Side-chain swaps in a nanobody against a Paenibacillus NTF2 family protein

The starting design is a nanobody that sits on a nuclear transport factor 2 (NTF2) family protein from Paenibacillus, mainly through CDR2, with help from CDR1 and CDR3. Structures and outcomes here are all model predictions, so experiments could tell a different story.

Target: MVDVQLFLRRYNEVWNEPDAERRRRRIAELWTEEGAHYMETNAFVGHVAIEDRIRSTYERYVGTGEYIFEIDSSFNYHHDAVRLRWFMVPQSGGNVVAAGTVFILLDQYGRIQTDYQFSDAI

Starting nanobody: QVQLVESGGGLVQAGGSLRLSCAASGYTFSIYDMGWFRQAPGKEREGVAAMDLGDDILLYADSVKGRFTISRDKGKNTVYLQMDSLKPEDTATYYCAASTDPTRALVWDHWGQGTQVTVSS

In silico complex, binder last:
Amino acid sequence: MVDVQLFLRRYNEVWNEPDAERRRRRIAELWTEEGAHYMETNAFVGHVAIEDRIRSTYERYVGTGEYIFEIDSSFNYHHDAVRLRWFMVPQSGGNVVAAGTVFILLDQYGRIQTDYQFSDAI
Amino acid sequence: QVQLVESGGGLVQAGGSLRLSCAASGYTFSIYDMGWFRQAPGKEREGVAAMDLGDDILLYADSVKGRFTISRDKGKNTVYLQMDSLKPEDTATYYCAASTDPTRALVWDHWGQGTQVTVSS
């Protein structure tokens, strides 16, 4: 039985993780070895590609001290699929500046086989 | 050197639509973000819409949300601004901008020449 609340917390934390080694370990725990992270214009397959993607986003948005990624407390889960909303907020406070949806397909062990990132209008 | 070329500006009646495009060329480095800014006479330049080309993160000014859409061509450094439900207050010179900074998002270090958008009442 997948603990979806714990999964969501760990998924959110990896995007805000400052330590490169912890980030790599958490990615290996979250995605299957052949796991894929898809966006509308790009695809990242396997732990190395996914780590490069997450590290770049962290460094450019979070590591600067400017933004942080959060997830909506509302989510949907059934049949090993998770649908969640994410948003980016200034660390200094203020309104959400970007938002989107992630659709996630899990394996029988609760690891990500495929996740699809979408950007939403706020 | 990065060269940004805007097109698609013009005169349109209120309620109408325009689509701006911006193509980036002549660069020796990666482009990480592209965006649209505008400046009306006597006003400060303001951000309109932006896209992180690697992360597909989209940002919009509150004044254009629901009316304007930024998009891109796959495999090219070309972005578009679809402007619907245009209002006279959208009248401005619209500029394309790019960020080439790999370490900090939304740092606009290259700018196009601008294209005029005029919305008549």

Numbering runs sequentially along each chain, without an antibody scheme. The binder's CDR2 reaches from the target's loop around Thr41, across strand residues Gln117 and Ser119, to Phe69 and Val97. The binder's Asp33 and Asp52 form salt bridges with Arg60 on a target helix, and CDR3 lies against the end of that helix. Each candidate is built from, and compared with, the best design so far, the incumbent.

1. D101N+T103K. In CDR3, Asp101 grazes the target's Arg60, and Thr103 grazes Glu59 and Arg60. The predicted effect is positive, and both swaps stay. Asn101 gains a backbone hydrogen bond to Arg60, while Lys103 remains peripheral. That bond may help, as may the more positive charge near the target's Glu59.

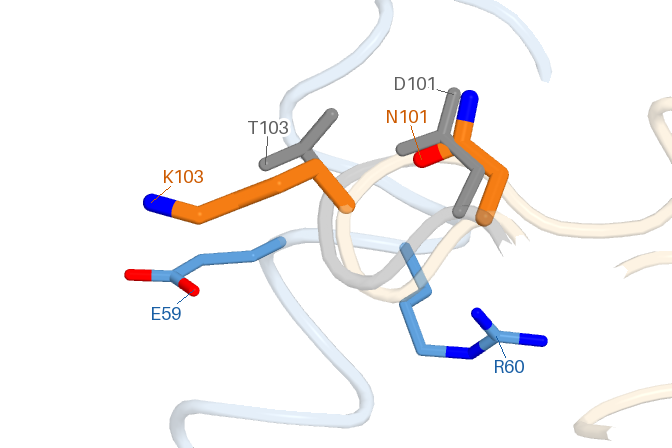
D101N and T103K near the target's Glu59 and Arg60, with old side chains gray, new ones orange and target residues blue. Throughout, dashed lines are the polar contacts of just the one model drawn; the text counts only contacts that most of the models share.

2. D52S+D56T. Asp52 pairs with the target's Arg60 and hydrogen-bonds to Tyr61; Asp56 bonds to the target's Glu40 backbone, Thr41 and Ser119. The candidate comes out far behind in the prediction. Ser52 only brushes Tyr61, and Thr56 holds just Ser119. Losing acidic anchors on both the helix and the loop is the likely cost.

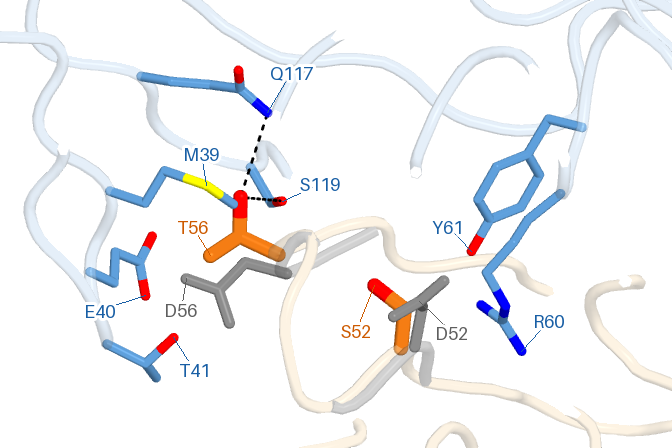
D52S and D56T with the target's Glu40, Thr41, Arg60, Tyr61 and Ser119.

3. D56T+K103S. Asp56 grips the target's Thr41 loop, while Lys103 skims Glu59, Arg60 and Thr64. This pair is predicted to weaken binding greatly. No reliable docking emerges, so there are no new contacts to read. Since Lys103 contributes little contact, suspicion falls on D56T, though it is never tested alone.

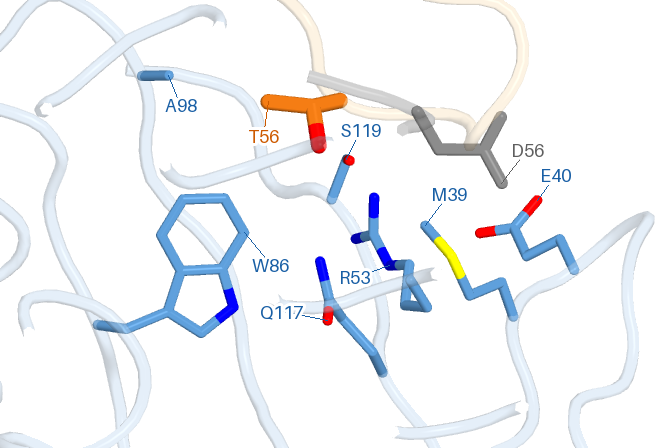
D56T near the target's Met39, Glu40 and Ser119.

4. D33S+I57P. Asp33 of CDR1 pairs with the target's Arg60, and Ile57 nestles among its Tyr61, Phe69 and Met88. The change is computed to be very unfavorable, and the binder's placement becomes uncertain. Serine cannot make the salt bridge, and proline may distort CDR2; either could be enough.

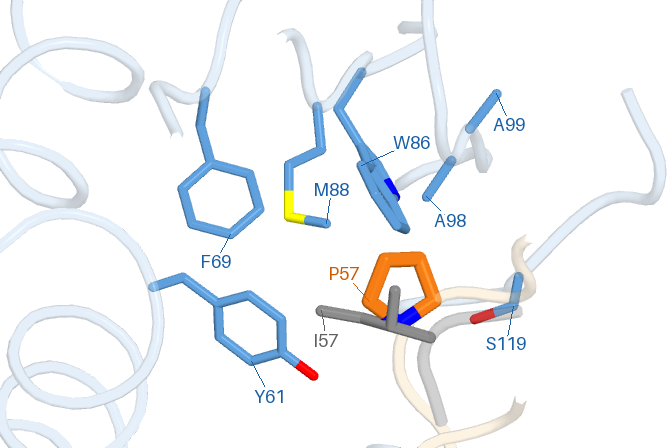
I57P, laid onto the earlier design's pose, near the target's Tyr61, Phe69 and Met88.

5. I57L+L58Y. Ile57 occupies that hydrophobic patch on the target, and Leu58 rests against the target's Ser119. In the prediction, this one comes out behind. Leu57 keeps the same partners and adds Trp86, while Tyr58 still meets Ser119. The contacts do not explain the drop.

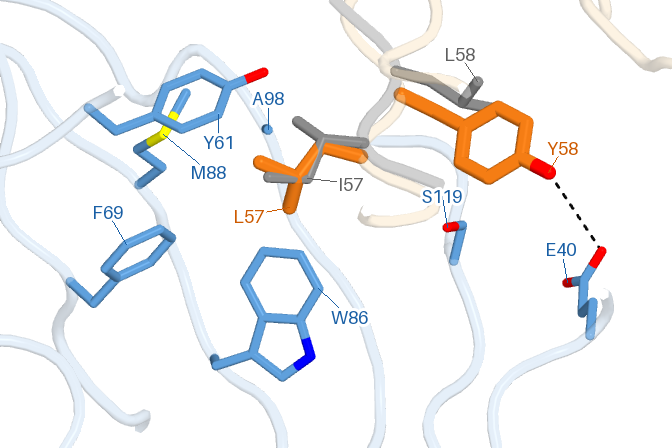
I57L and L58Y with the target's Tyr61, Phe69, Trp86, Met88 and Ser119.

6. L59N+N101S. Leu59 leans on the target's Val97, and Asn101 has its backbone bond to Arg60. The predicted effect is strongly negative, with no dependable pose. A polar amide is probably a poor partner for valine, although Ser101 may share the blame.

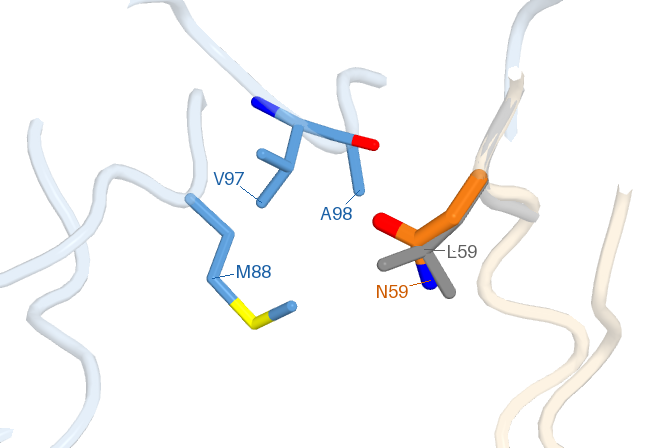
L59N, laid onto the earlier design's pose, near the target's Met88, Val97 and Ala98.

7. D52L+A105P. Both old residues contact the target's Arg60 and Tyr61, with Asp52 supplying a salt bridge and Ala105 a backbone-to-backbone hydrogen bond to Arg60. The pair is computed to be unfavorable. Leu52 lies against Tyr61 and Met88, and Pro105 stays against the helix, but both polar links to Arg60 vanish. Leucine has no charge and proline no backbone NH, and the new nonpolar contact apparently cannot compensate.

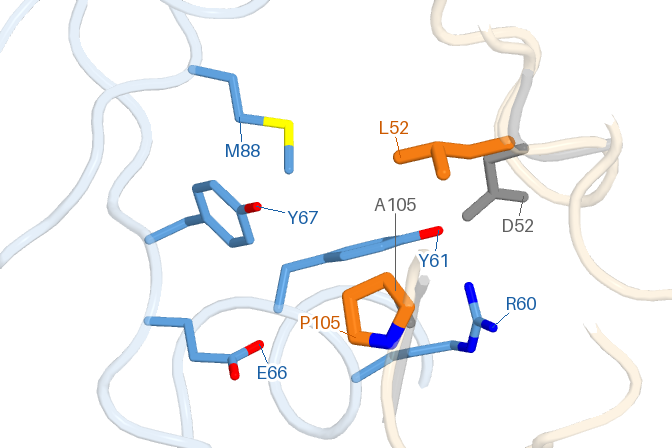
D52L and A105P beside the target's Arg60, Tyr61 and Met88.

8. D33N+D55F. Asp33 pairs with the target's Arg60; Asp55 pairs with Arg53, hydrogen-bonds to Thr57 and makes a backbone bond to Gln117. These swaps are predicted to weaken binding. Asn33 now bonds to Tyr61, and Phe55 spreads over Met39, Arg53, Ser56 and Arg60. Both salt bridges go, and the binder's Leu59 slips off the target's Val97, suggesting that the bulky ring shifts CDR2.

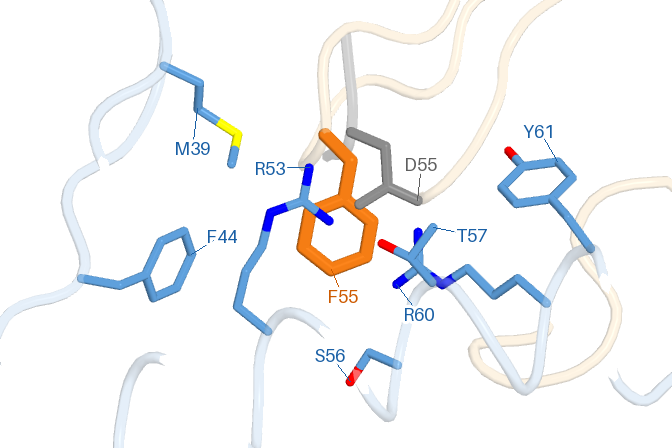
D55F among the target's Met39, Arg53, Ser56, Thr57 and Arg60.

9. L53N+I57F. Leu53 hardly reaches the target's Thr41, whereas Ile57 is seated against Tyr61, Phe69 and Met88. The prediction puts the candidate far behind and gives it no trustworthy pose. Phenylalanine may be too large for the patch, or Leu53 may matter for the shape of CDR2.

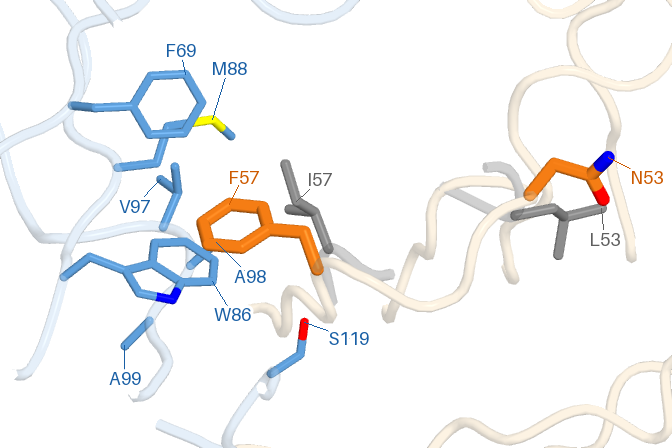
L53N and I57F, laid onto the earlier design's pose, near the target's Phe69, Trp86 and Met88.

10. G54E+D55S. Gly54 is at the edge of contact with the target's Met39 and Thr41, and Asp55 engages Arg53, Thr57 and Gln117. The combination is computed to be favorable and becomes the incumbent. Glu54 makes a backbone bond to the target's Asn42 and a hydrogen bond to its Ser56, while Ser55 keeps only the Gln117 backbone bond. The Arg53 salt bridge thus looks dispensable, at least when the acid moves one position along and finds new partners.

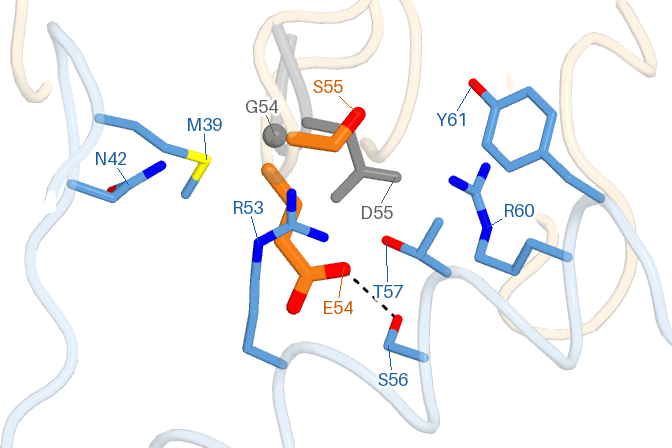
G54E and D55S with the target's Asn42, Arg53, Ser56 and Thr57.

11. D52I+L106I. Asp52 holds the target's Arg60 and Tyr61, while Leu106 in CDR3 only skirts Arg60 and Tyr67. A large negative effect is predicted, and the complex has no convincing arrangement. As with serine and leucine earlier, removing the carboxylate at binder position 52 is a plausible cause.

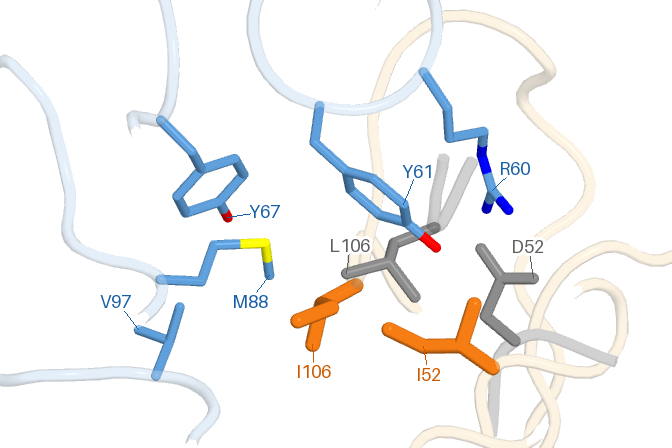
D52I and L106I near the target's Arg60, Tyr61 and Tyr67.

12. A105Y+L106W. Ala105 fits against the target's Arg60 and Tyr61, backbone bonded to the former, and Leu106 is marginal. This candidate is computed to be highly unfavorable. Trp106 reaches both residues, but Tyr105 loses the backbone bond and the Tyr61 contact. Two large rings probably crowd the helix end.

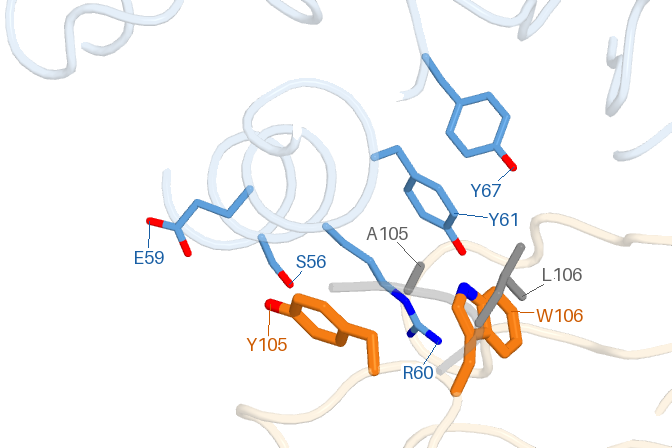
A105Y and L106W by the target's Glu59, Arg60, Tyr61 and Tyr67.

13. D56E+L106Y. Asp56 now bonds to the target's Thr41 and Ser119, and Leu106 still makes little contact. The swaps are predicted to strengthen binding, and both carry forward. Glu56 keeps those bonds and hydrogen-bonds to the target backbone from Glu40 to Asn42 and to the Asn42 side chain, despite the like charge of Glu40 nearby. Tyr106 lies against the target's Tyr61 and hydrogen-bonds to it. The longer acid and the added polar ring could each contribute.

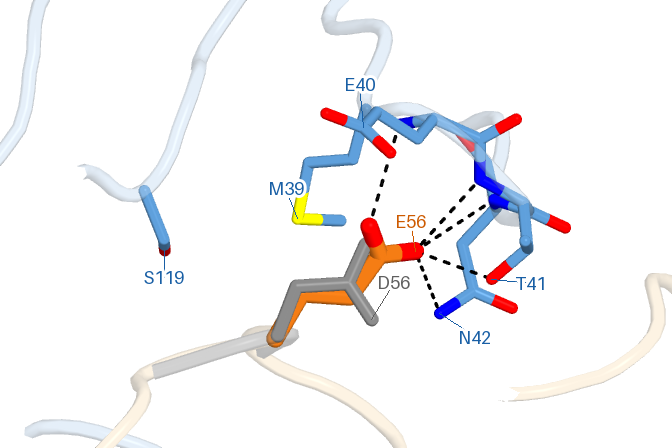
D56E at the target's Met39, Glu40, Thr41, Asn42 and Ser119.

14. Y32D+E56H. Tyr32 of CDR1 rests against the target's Arg60, and Glu56 is knitted into the Glu40 to Asn42 loop. Here the predicted effect is negative. Asp32 touches Arg60 without forming a salt bridge. His56 bonds to Glu40 and Ser119 but lets go of Thr41 and Asn42, so the loop's hydrogen bonds seem to matter more than relieving charge repulsion.

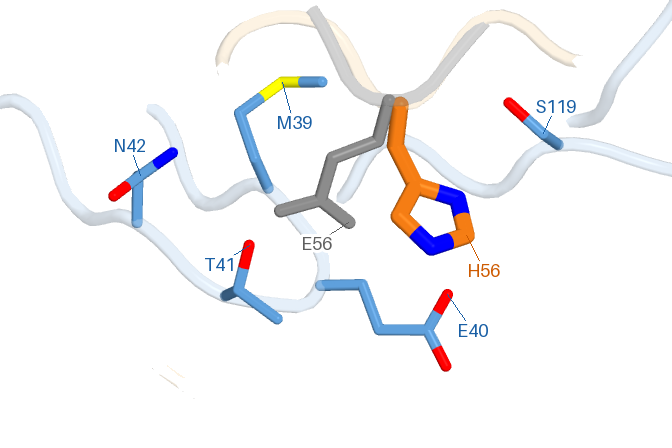
E56H beside the target's Glu40, Thr41, Asn42 and Ser119.

15. L58Y+R104M. Leu58 touches the target's Ser119; Arg104 lies along Thr64 and pairs with Glu66. The candidate falls behind in the prediction. Tyr58 again adds no partner, and Met104 keeps Thr64 but cannot pair with Glu66. The lost salt bridge is a likely cost, though Tyr58 also appears in candidate 5.

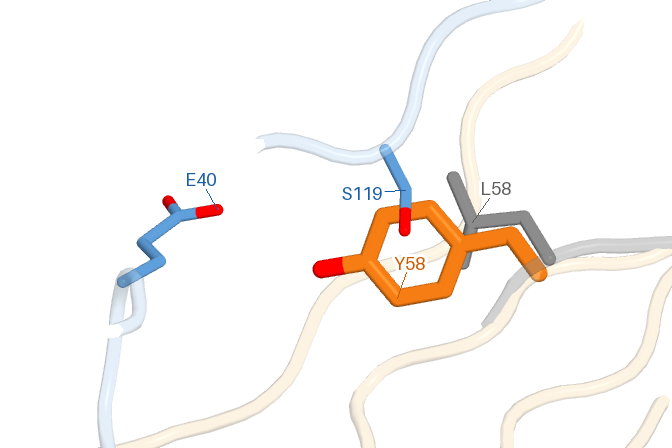
L58Y near the target's Glu40 and Ser119.

16. D33A+S55L. Asp33 pairs with the target's Arg60, and Ser55 has its backbone bond to Gln117. Binding is predicted to weaken sharply. Ala33 has no stable contact, and Leu55 presses against the target's Ser56, Thr57 and Arg60 while losing Gln117. The binder's Glu54 leaves Ser56 to pair with Arg60, but this apparently cannot make up for the missing Asp33 and the rearranged CDR2.

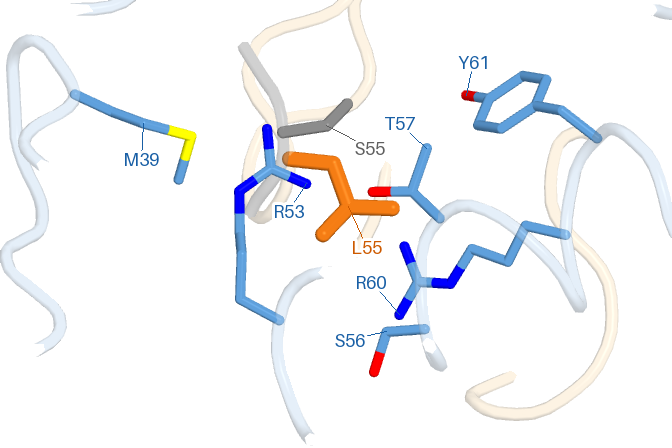
S55L against the target's Ser56, Thr57 and Arg60.

The best design overall is candidate 13, carrying G54E+D55S+D56E+D101N+T103K+L106Y. It comes out far ahead of the start in the prediction, with a confidently modelled interface.

Final nanobody: QVQLVESGGGLVQAGGSLRLSCAASGYTFSIYDMGWFRQAPGKEREGVAAMDLESEILLYADSVKGRFTISRDKGKNTVYLQMDSLKPEDTATYYCAASTNPKRAYVWDHWGQGTQVTVSS

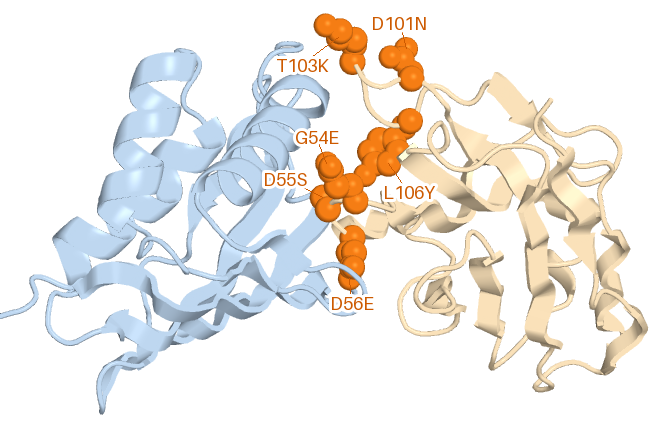
The whole final complex, with the target pale blue, the binder pale orange and side chains that differ from the start as orange spheres.

So what does this target want? Swaps always come in pairs, so each preference is an inference. The predictions favor a binder that surrounds the target's Arg60 and Tyr61 with aspartates at 33 and 52, a small alanine at 105 whose backbone can hydrogen-bond, and tyrosine at 106. For the target's Glu40 to Asn42 loop, they favor an acid at binder position 56, with glutamate reaching furthest, accompanied by Glu54 and a small polar residue at 55. They also favor keeping the binder's Ile57 against the target's Phe69 and Met88, Leu59 against Val97, and Arg104 paired with Glu66.

The changes to avoid, going by these predictions, are neutralizing binder positions 33, 52 or 56, putting bulky hydrophobes at 55, placing proline or an aromatic ring at 57 or 105, and using tyrosine at 58. Extra nonpolar contact repeatedly fails to repay the loss of a well-placed polar bond.